Side-chain swaps in a minibinder against a Rikenellaceae YbjN domain-containing protein

Target sequence: MKTRITLLLLTLALLFPATTAWGADGPSAFAKRTQKEIMAYLRDAGYAPQIDEDGDILFTYQELKCYISLEDGDEGELFTKTFLLFSIPEDMTATDEVLLREAINKANEEYRMVKCYYTDTRILFMVDSWIRNASDYTSFFKLYMRGLHYASNEVMYGEE

Starting binder: SLAERALEKAERIYQEIQEIKAAGDSEENKEEVAKKRFQFLKLLANAENAGGEEYKEEIEALKRALR

The two are predicted to dock like this:
Amino acid sequence: MKTRITLLLLTLALLFPATTAWGADGPSAFAKRTQKEIMAYLRDAGYAPQIDEDGDILFTYQELKCYISLEDGDEGELFTKTFLLFSIPEDMTATDEVLLREAINKANEEYRMVKCYYTDTRILFMVDSWIRNASDYTSFFKLYMRGLHYASNEVMYGEE
Amino acid sequence: SLAERALEKAERIYQEIQEIKAAGDSEENKEEVAKKRFQFLKLLANAENAGGEEYKEEIEALKRALR
Repeated sequence: MKTRITLLLLTLALLFPATTAWGADGPSAFAKRTQKEIMAYLRDAGYAPQIDEDGDILFTYQELKCYISLEDGDEGELFTKTFLLFSIPEDMTATDEVLLREAINKANEEYRMVKCYYTDTRILFMVDSWIRNASDYTSFFKLYMRGLHYASNEVMYGEE
Repeated sequence: SLAERALEKAERIYQEIQEIKAAGDSEENKEEVAKKRFQFLKLLANAENAGGEEYKEEIEALKRALR
């Protein structure tokens, strides 16, 4: 039941109010510039995106919270993750876990480009892609989001 | 809103669970209850994602009712 992800950013904020340590261990200038271009695309498309505590883009797509992370690759590319997070219920029974694995397996079979998995705290739907520039990402953005939306609705909401 | 639709569906599924339990304890009914129970839990997770802070008390009350 404990939140784990935000503690890292909180500790940095406690040491240096209003500033972060973006030194050589942080994202490259290229990753930051590409993130800004994706942010501009999302703003122009009407999404009102923001940068969250982990440094990811956070926005709302058809009432779903969505995140975009960028990581530097080895040869001038960026690895992007576009994903949805849902809390996993506490106190899942063994039967609940079987049903979850079955739903996840079905979603992975049915939806192109979308992978679904769970951890002890989250159910995740994710599209990964390698890009060399922002337009590589934005050209397929609508397809990524359609896949995430349909897969997550099937697993988390179910049929009408 | 998505959160409202998910919570409305969760309430309907809760009532369906109670109806199935009232109809008897057959193995078919037990399996159906287990599937609906899990769908109920997923709908609460969906509602939390879509609008969690606004509906936090309702989500928690429904979690308690299912236990």

All structures and effects on binding below are computed, not measured, and reflect how a predictive model judges the interface.

1. The starting binder is the first reference, the best design so far. On its second helix, N46 rests against target F86 and M156, and A50 grazes target E63. What does N46→K + A50→H do? The modelled interface deteriorates sharply, leaving no reliable placement for the binder. A charge beside those hydrophobic residues may be costly, though the histidine could also contribute.

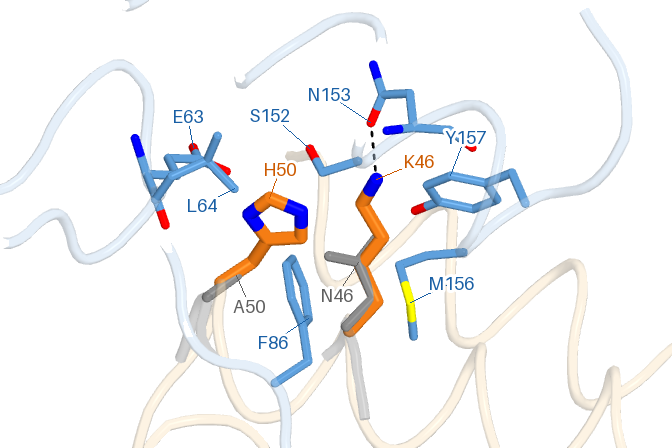
N46→K + A50→H near target E63, F86 and M156, with old side chains gray, new ones orange and target residues blue. The close-ups each come from a single predicted structure, whose polar contacts are dashed; only those that persist from model to model count as bonds in the text.

2. Binder K42, on the second helix, hydrogen-bonds to the backbone of target V155 and lies against target M156. Can K42→R fill the same role? The modelled interface deteriorates, and the binding position becomes uncertain. Since the charge is unchanged, arginine's broader tip may be the difficulty.

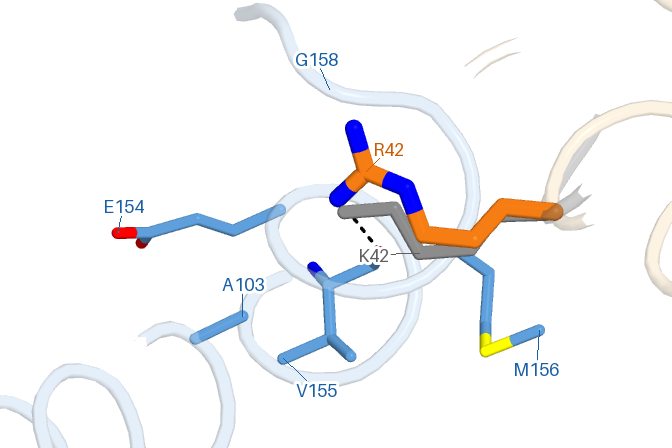
K42→R beside target V155 and M156.

3. Earlier on that helix, binder A34 brushes target T95 and L99, while F38 nestles against target D96, L99 and L100. How does A34→S + F38→W fare? A large deterioration follows, with no dependable bound arrangement. Tryptophan may be too bulky for this patch, but neither swap is tested alone.

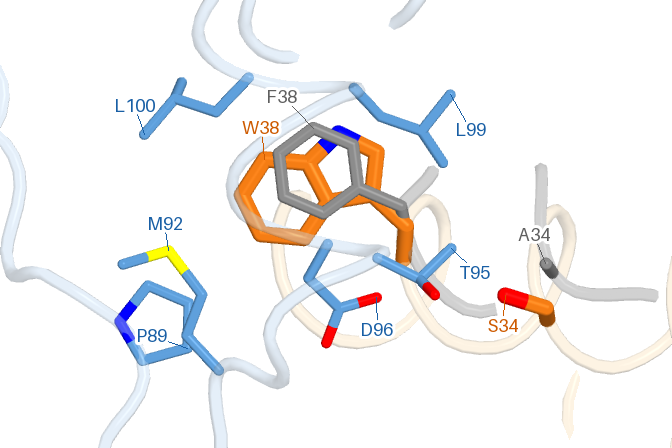
A34→S + F38→W among target T95, D96, L99 and L100.

4. Binder L41 sits against target P89, next to the contacts of K42 with target V155 and M156. What comes of L41→Q + K42→R? The modelled interface deteriorates severely, and new contacts cannot be trusted. The drop exceeds that of K42→R alone, suggesting that polar glutamine is a poor partner for the proline ring.

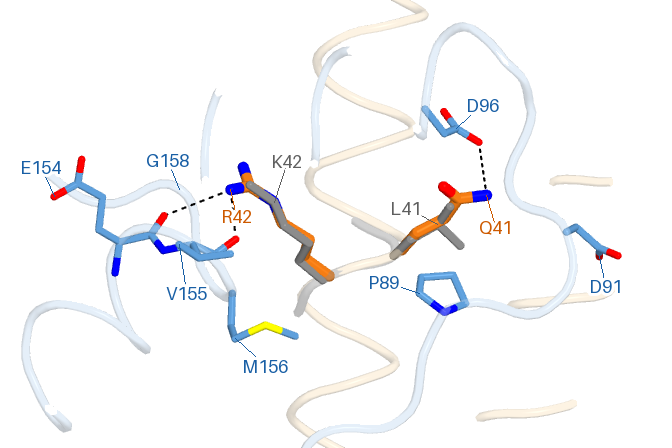
L41→Q + K42→R near target P89, V155 and M156.

5. Binder Q39 hydrogen-bonds to the backbone of target Y157, and L41 meets target P89. What happens with Q39→R + L41→M? This variant deteriorates greatly, with no settled docking position. Arginine might disrupt the hydrogen bond, or flexible methionine might fit less snugly than leucine; their effects cannot be separated.

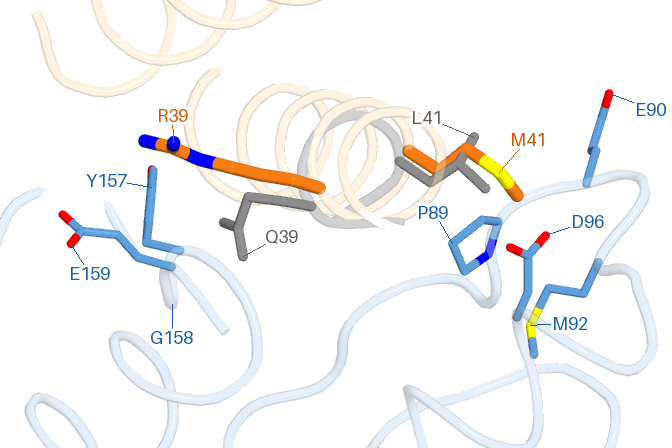
Q39→R + L41→M near target P89 and Y157.

6. On the binder's first helix, R5 forms a salt bridge with target E63, while N46 on the second contacts target F86 and M156. Where does R5→V + N46→K lead? To a steep deterioration and an uncertain complex. Valine cannot form the salt bridge, and a second poor result with K46 casts suspicion on that lysine without isolating it.

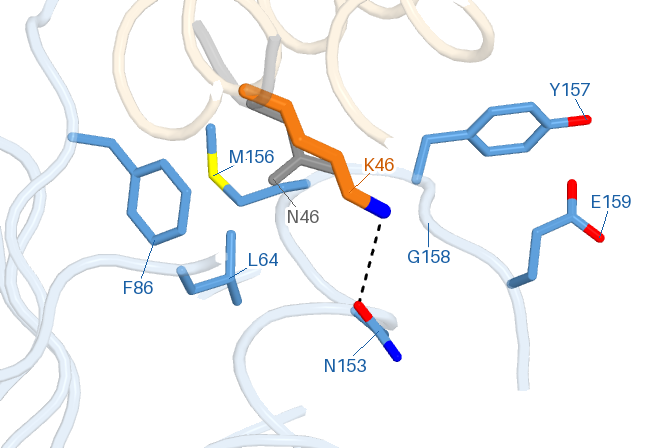
N46→K beside target F86, M156 and Y157.

7. What if K42→H puts a ring in place of the binder lysine that reaches target V155 and M156? The modelled interface deteriorates markedly, and the binder cannot be placed with confidence. Together with the arginine result, this suggests that the site prefers a slender, flexible side chain.

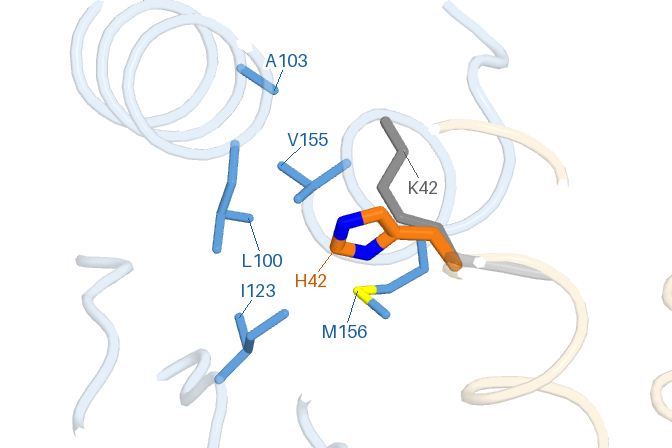
K42→H among target L100, I123, V155 and M156.

8. Binder R37, on the second helix, makes a salt bridge with target D96. What is the effect of R37→Y? The modelled interface deteriorates heavily. No trustworthy complex remains to inspect, but neutral tyrosine cannot pair charges with aspartate, which is the likely cost.

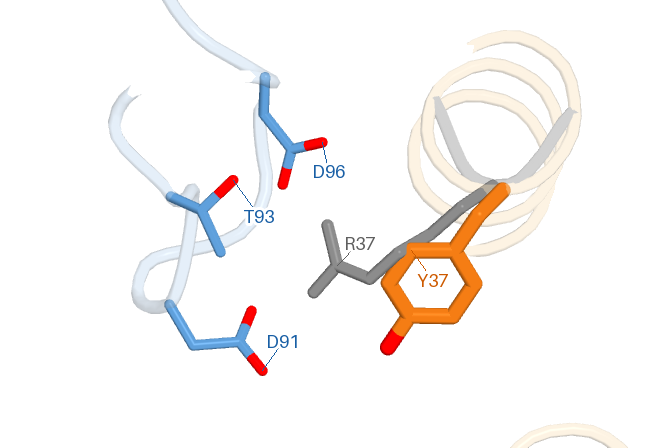
R37→Y near target D91, T93 and D96.

9. Late in the binder's second helix, N49 hydrogen-bonds to the backbones of target K65 and L85 and leans on target F86. What does one extra methylene, N49→Q, change? The modelled interface improves greatly, and this variant becomes the reference. Q49 keeps those contacts, settles against target L64 and K65, and adds a hydrogen bond from its own backbone to K65. Elsewhere, binder F38 reaches target M92, and binder Q39 bonds to the backbone of target M156. The longer amide probably fits these target strands more comfortably.

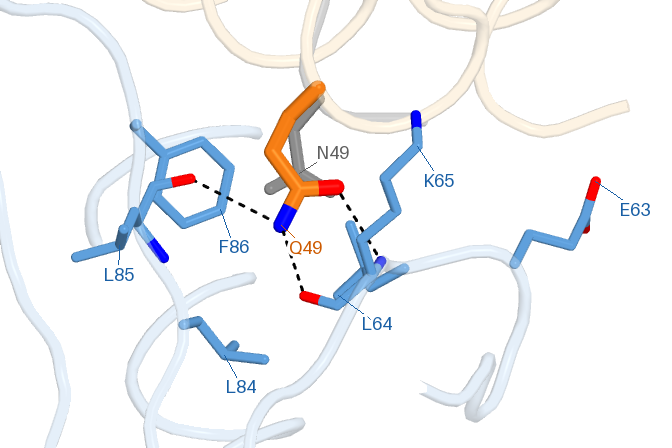
N49→Q beside target L64, K65, L85 and F86.

10. Neighbouring binder A50 only skims target E63, L64 and K65. Does A50→S matter? The modelled interface is essentially unchanged, so the reference stands. S50 stays in light contact with target E63 and L64, while the new contacts of binder F38 and Q39 disappear. This peripheral position seems to accept either small residue.

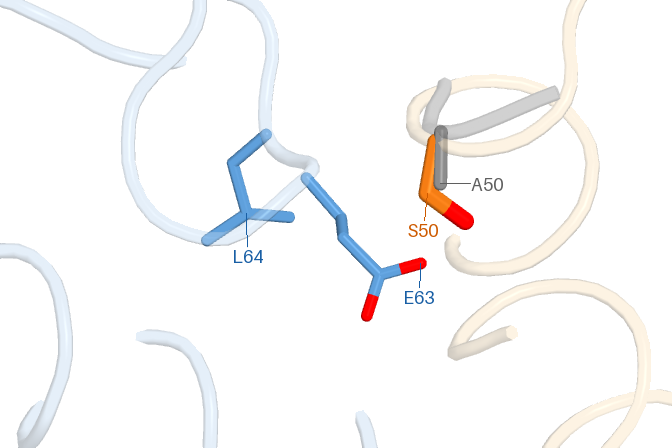
A50→S beside target E63 and L64.

11. Binder S1, at the chain's start, grazes target E63, and second-helix A45 lightly meets target F86, S87 and M156. How does S1→A + A45→L turn out? The modelled interface deteriorates. A1 remains marginal, and L45 presses against target S87, P89 and M156, but binder L41 loses target P89 and binder Q39 loses its bond to target M156. The larger residue may gain its contacts by displacing a neighbour.

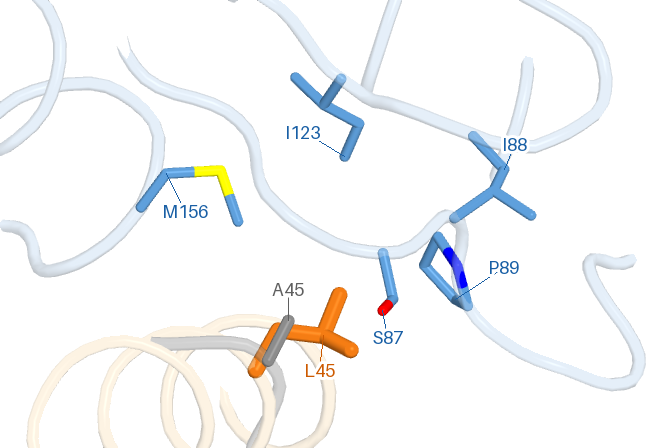
A45→L near target S87, P89 and M156.

12. Binder A6 and L43, on the first and second helices, both lie against target Y157. What follows from A6→S + L43→W? The deterioration is large. W43 still meets the tyrosine, but S6 hardly does, and binder K9 loses its contact with it and its bonds to the backbones of target Y157 and E159. New hydrogen bonds from binder N46 and E48 do not compensate. Added bulk or polarity probably upsets the fit around the tyrosine.

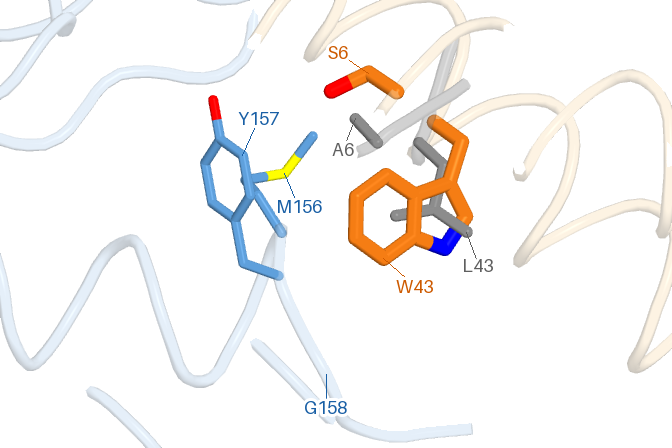
A6→S + L43→W around target M156 and Y157.

13. With binder R37 paired to target D96 and binder L43 against target Y157, what does R37→K + L43→H bring? The modelled interface deteriorates sharply. Neither new residue holds a lasting target contact, and binder A6 and K9 also let go of Y157. Lysine may lack arginine's reach and histidine may be too polar, though their shares of the loss are unknown.

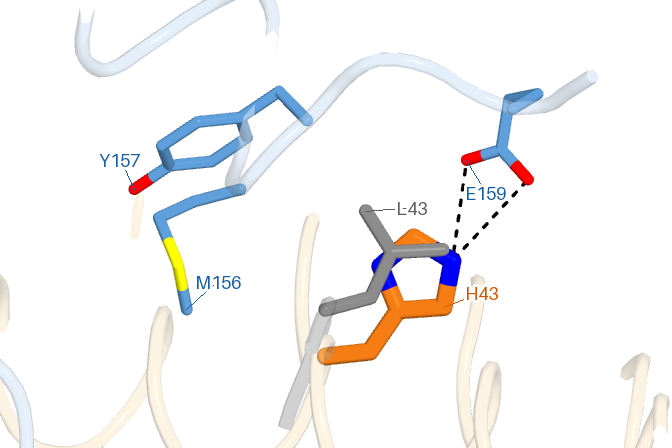
L43→H near target M156, Y157 and E159.

14. First-helix binder I13 has no stable target contact, whereas K42 bonds to the backbone of target V155 and touches target M156. What results from I13→L + K42→M? The modelled interface improves, and both swaps join Q49 in the reference. L13 remains uninvolved, while M42 gives up the hydrogen bond and tucks against target P89, I123 and M156. Binder R37 gains a bond to the backbone of target D91, and binder F38 and L41 reach target A103 and M92 respectively, although some other contacts lapse. Slender, uncharged methionine plausibly suits this hydrophobic site, but an indirect effect of L13 cannot be excluded.

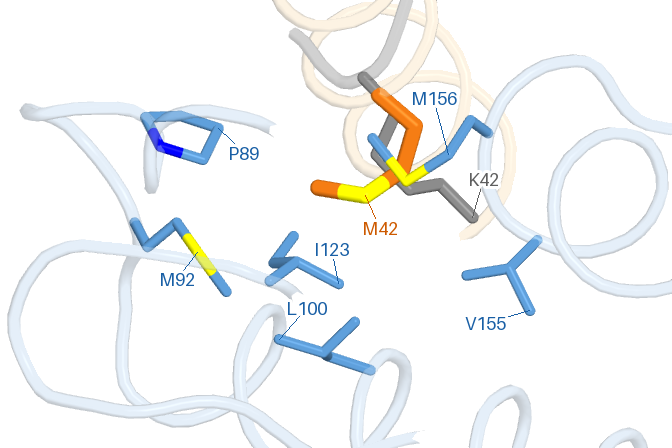
K42→M among target P89, I123, V155 and M156.

15. On the binder's second helix, A34 brushes target T95, D96 and L99, and E48 just reaches target S87. What difference does A34→E + E48→N make? The modelled interface holds about level, and neither swap is kept. E34 rests on target T95, while N48 remains a glancing contact. Both positions appear to lie on a tolerant rim.

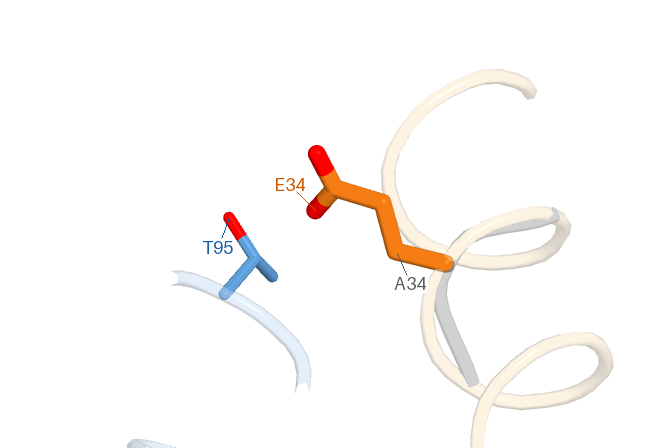
A34→E beside target T95.

16. Binder N46 touches target M156, and Q49 engages target L64, K65, L85 and F86. How does N46→L + Q49→N compare? There is little net change, and the reference stays. L46 contacts target F86, M156 and Y157, N49 returns to its original contacts, and binder R5 loses its salt bridge. Given the earlier advantage of Q49, leucine's hydrophobic contacts may be offsetting the shorter amide.

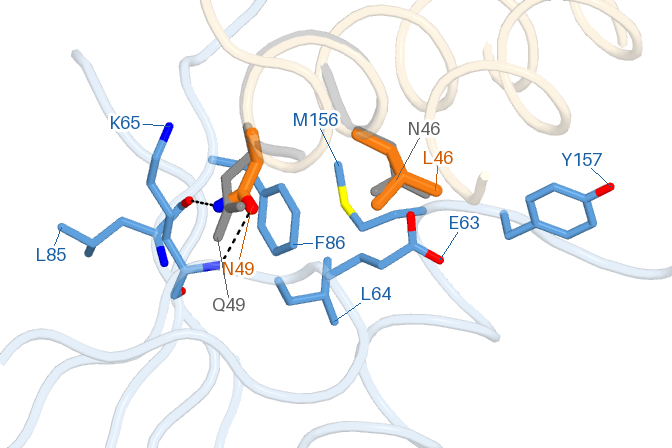
N46→L + Q49→N near target K65, L85, F86, M156 and Y157.

17. Second-helix binder K35 skims target L99, while Q49 bonds to the backbones of target K65 and L85. What about K35→L + Q49→D? The modelled interface deteriorates. L35 remains peripheral; D49 still meets target F86 but shifts its hydrogen bonding to target S87. Aspartate lacks the amide's hydrogen-bond donor, which may explain the loss.

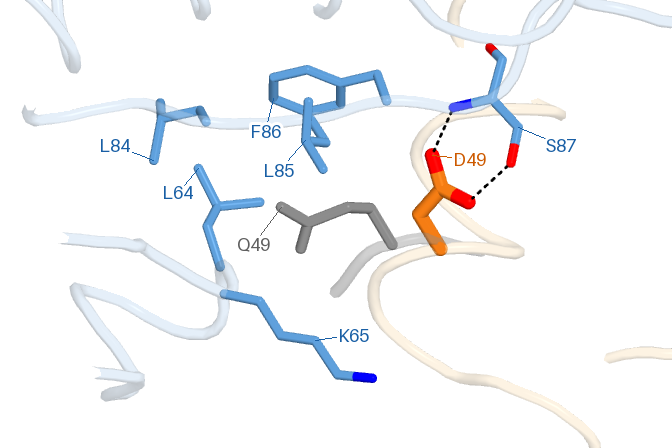
Q49→D near target K65, L85, F86 and S87.

The best design is variant 14, carrying I13→L + K42→M + N49→Q. Its modelled interface is confidently predicted and greatly improved over the start.

Final binder: SLAERALEKAERLYQEIQEIKAAGDSEENKEEVAKKRFQFLMLLANAEQAGGEEYKEEIEALKRALR

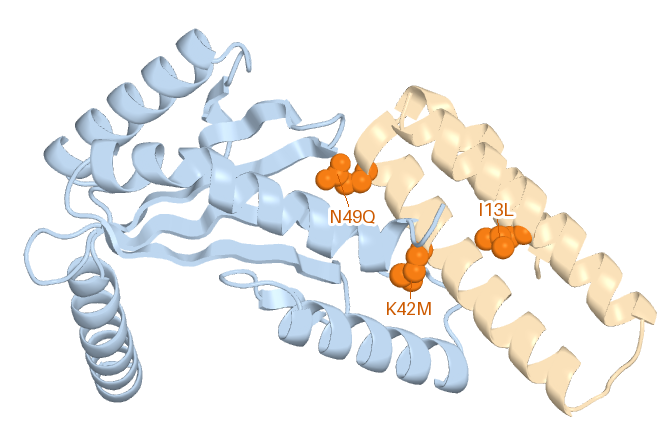
The final complex, with the target pale blue, the binder pale orange and the side chains changed by I13→L + K42→M + N49→Q as orange spheres.

The predictions favor a binder whose second helix combines hydrophobic contacts with polar anchors. Glutamine at 49, bonding to the backbones of target K65 and L85, is the clearest gain, and arginine at 37 pairs with target D96. Between them, the favored set is F38 against target L99 and L100, L41 against target P89, and slim, nonpolar M42 against target I123 and M156. Binder A6, K9 and L43 surround target Y157, while binder L2 and R5 engage target E63.

The predictions disfavor arginine or histidine at binder position 42 and tyrosine at 37. Paired swaps also argue, less directly, against lysine at 46, aspartate at 49, glutamine at 41 and extra bulk at 38, 43 or 45. Positions 34, 48 and 50 appear more forgiving.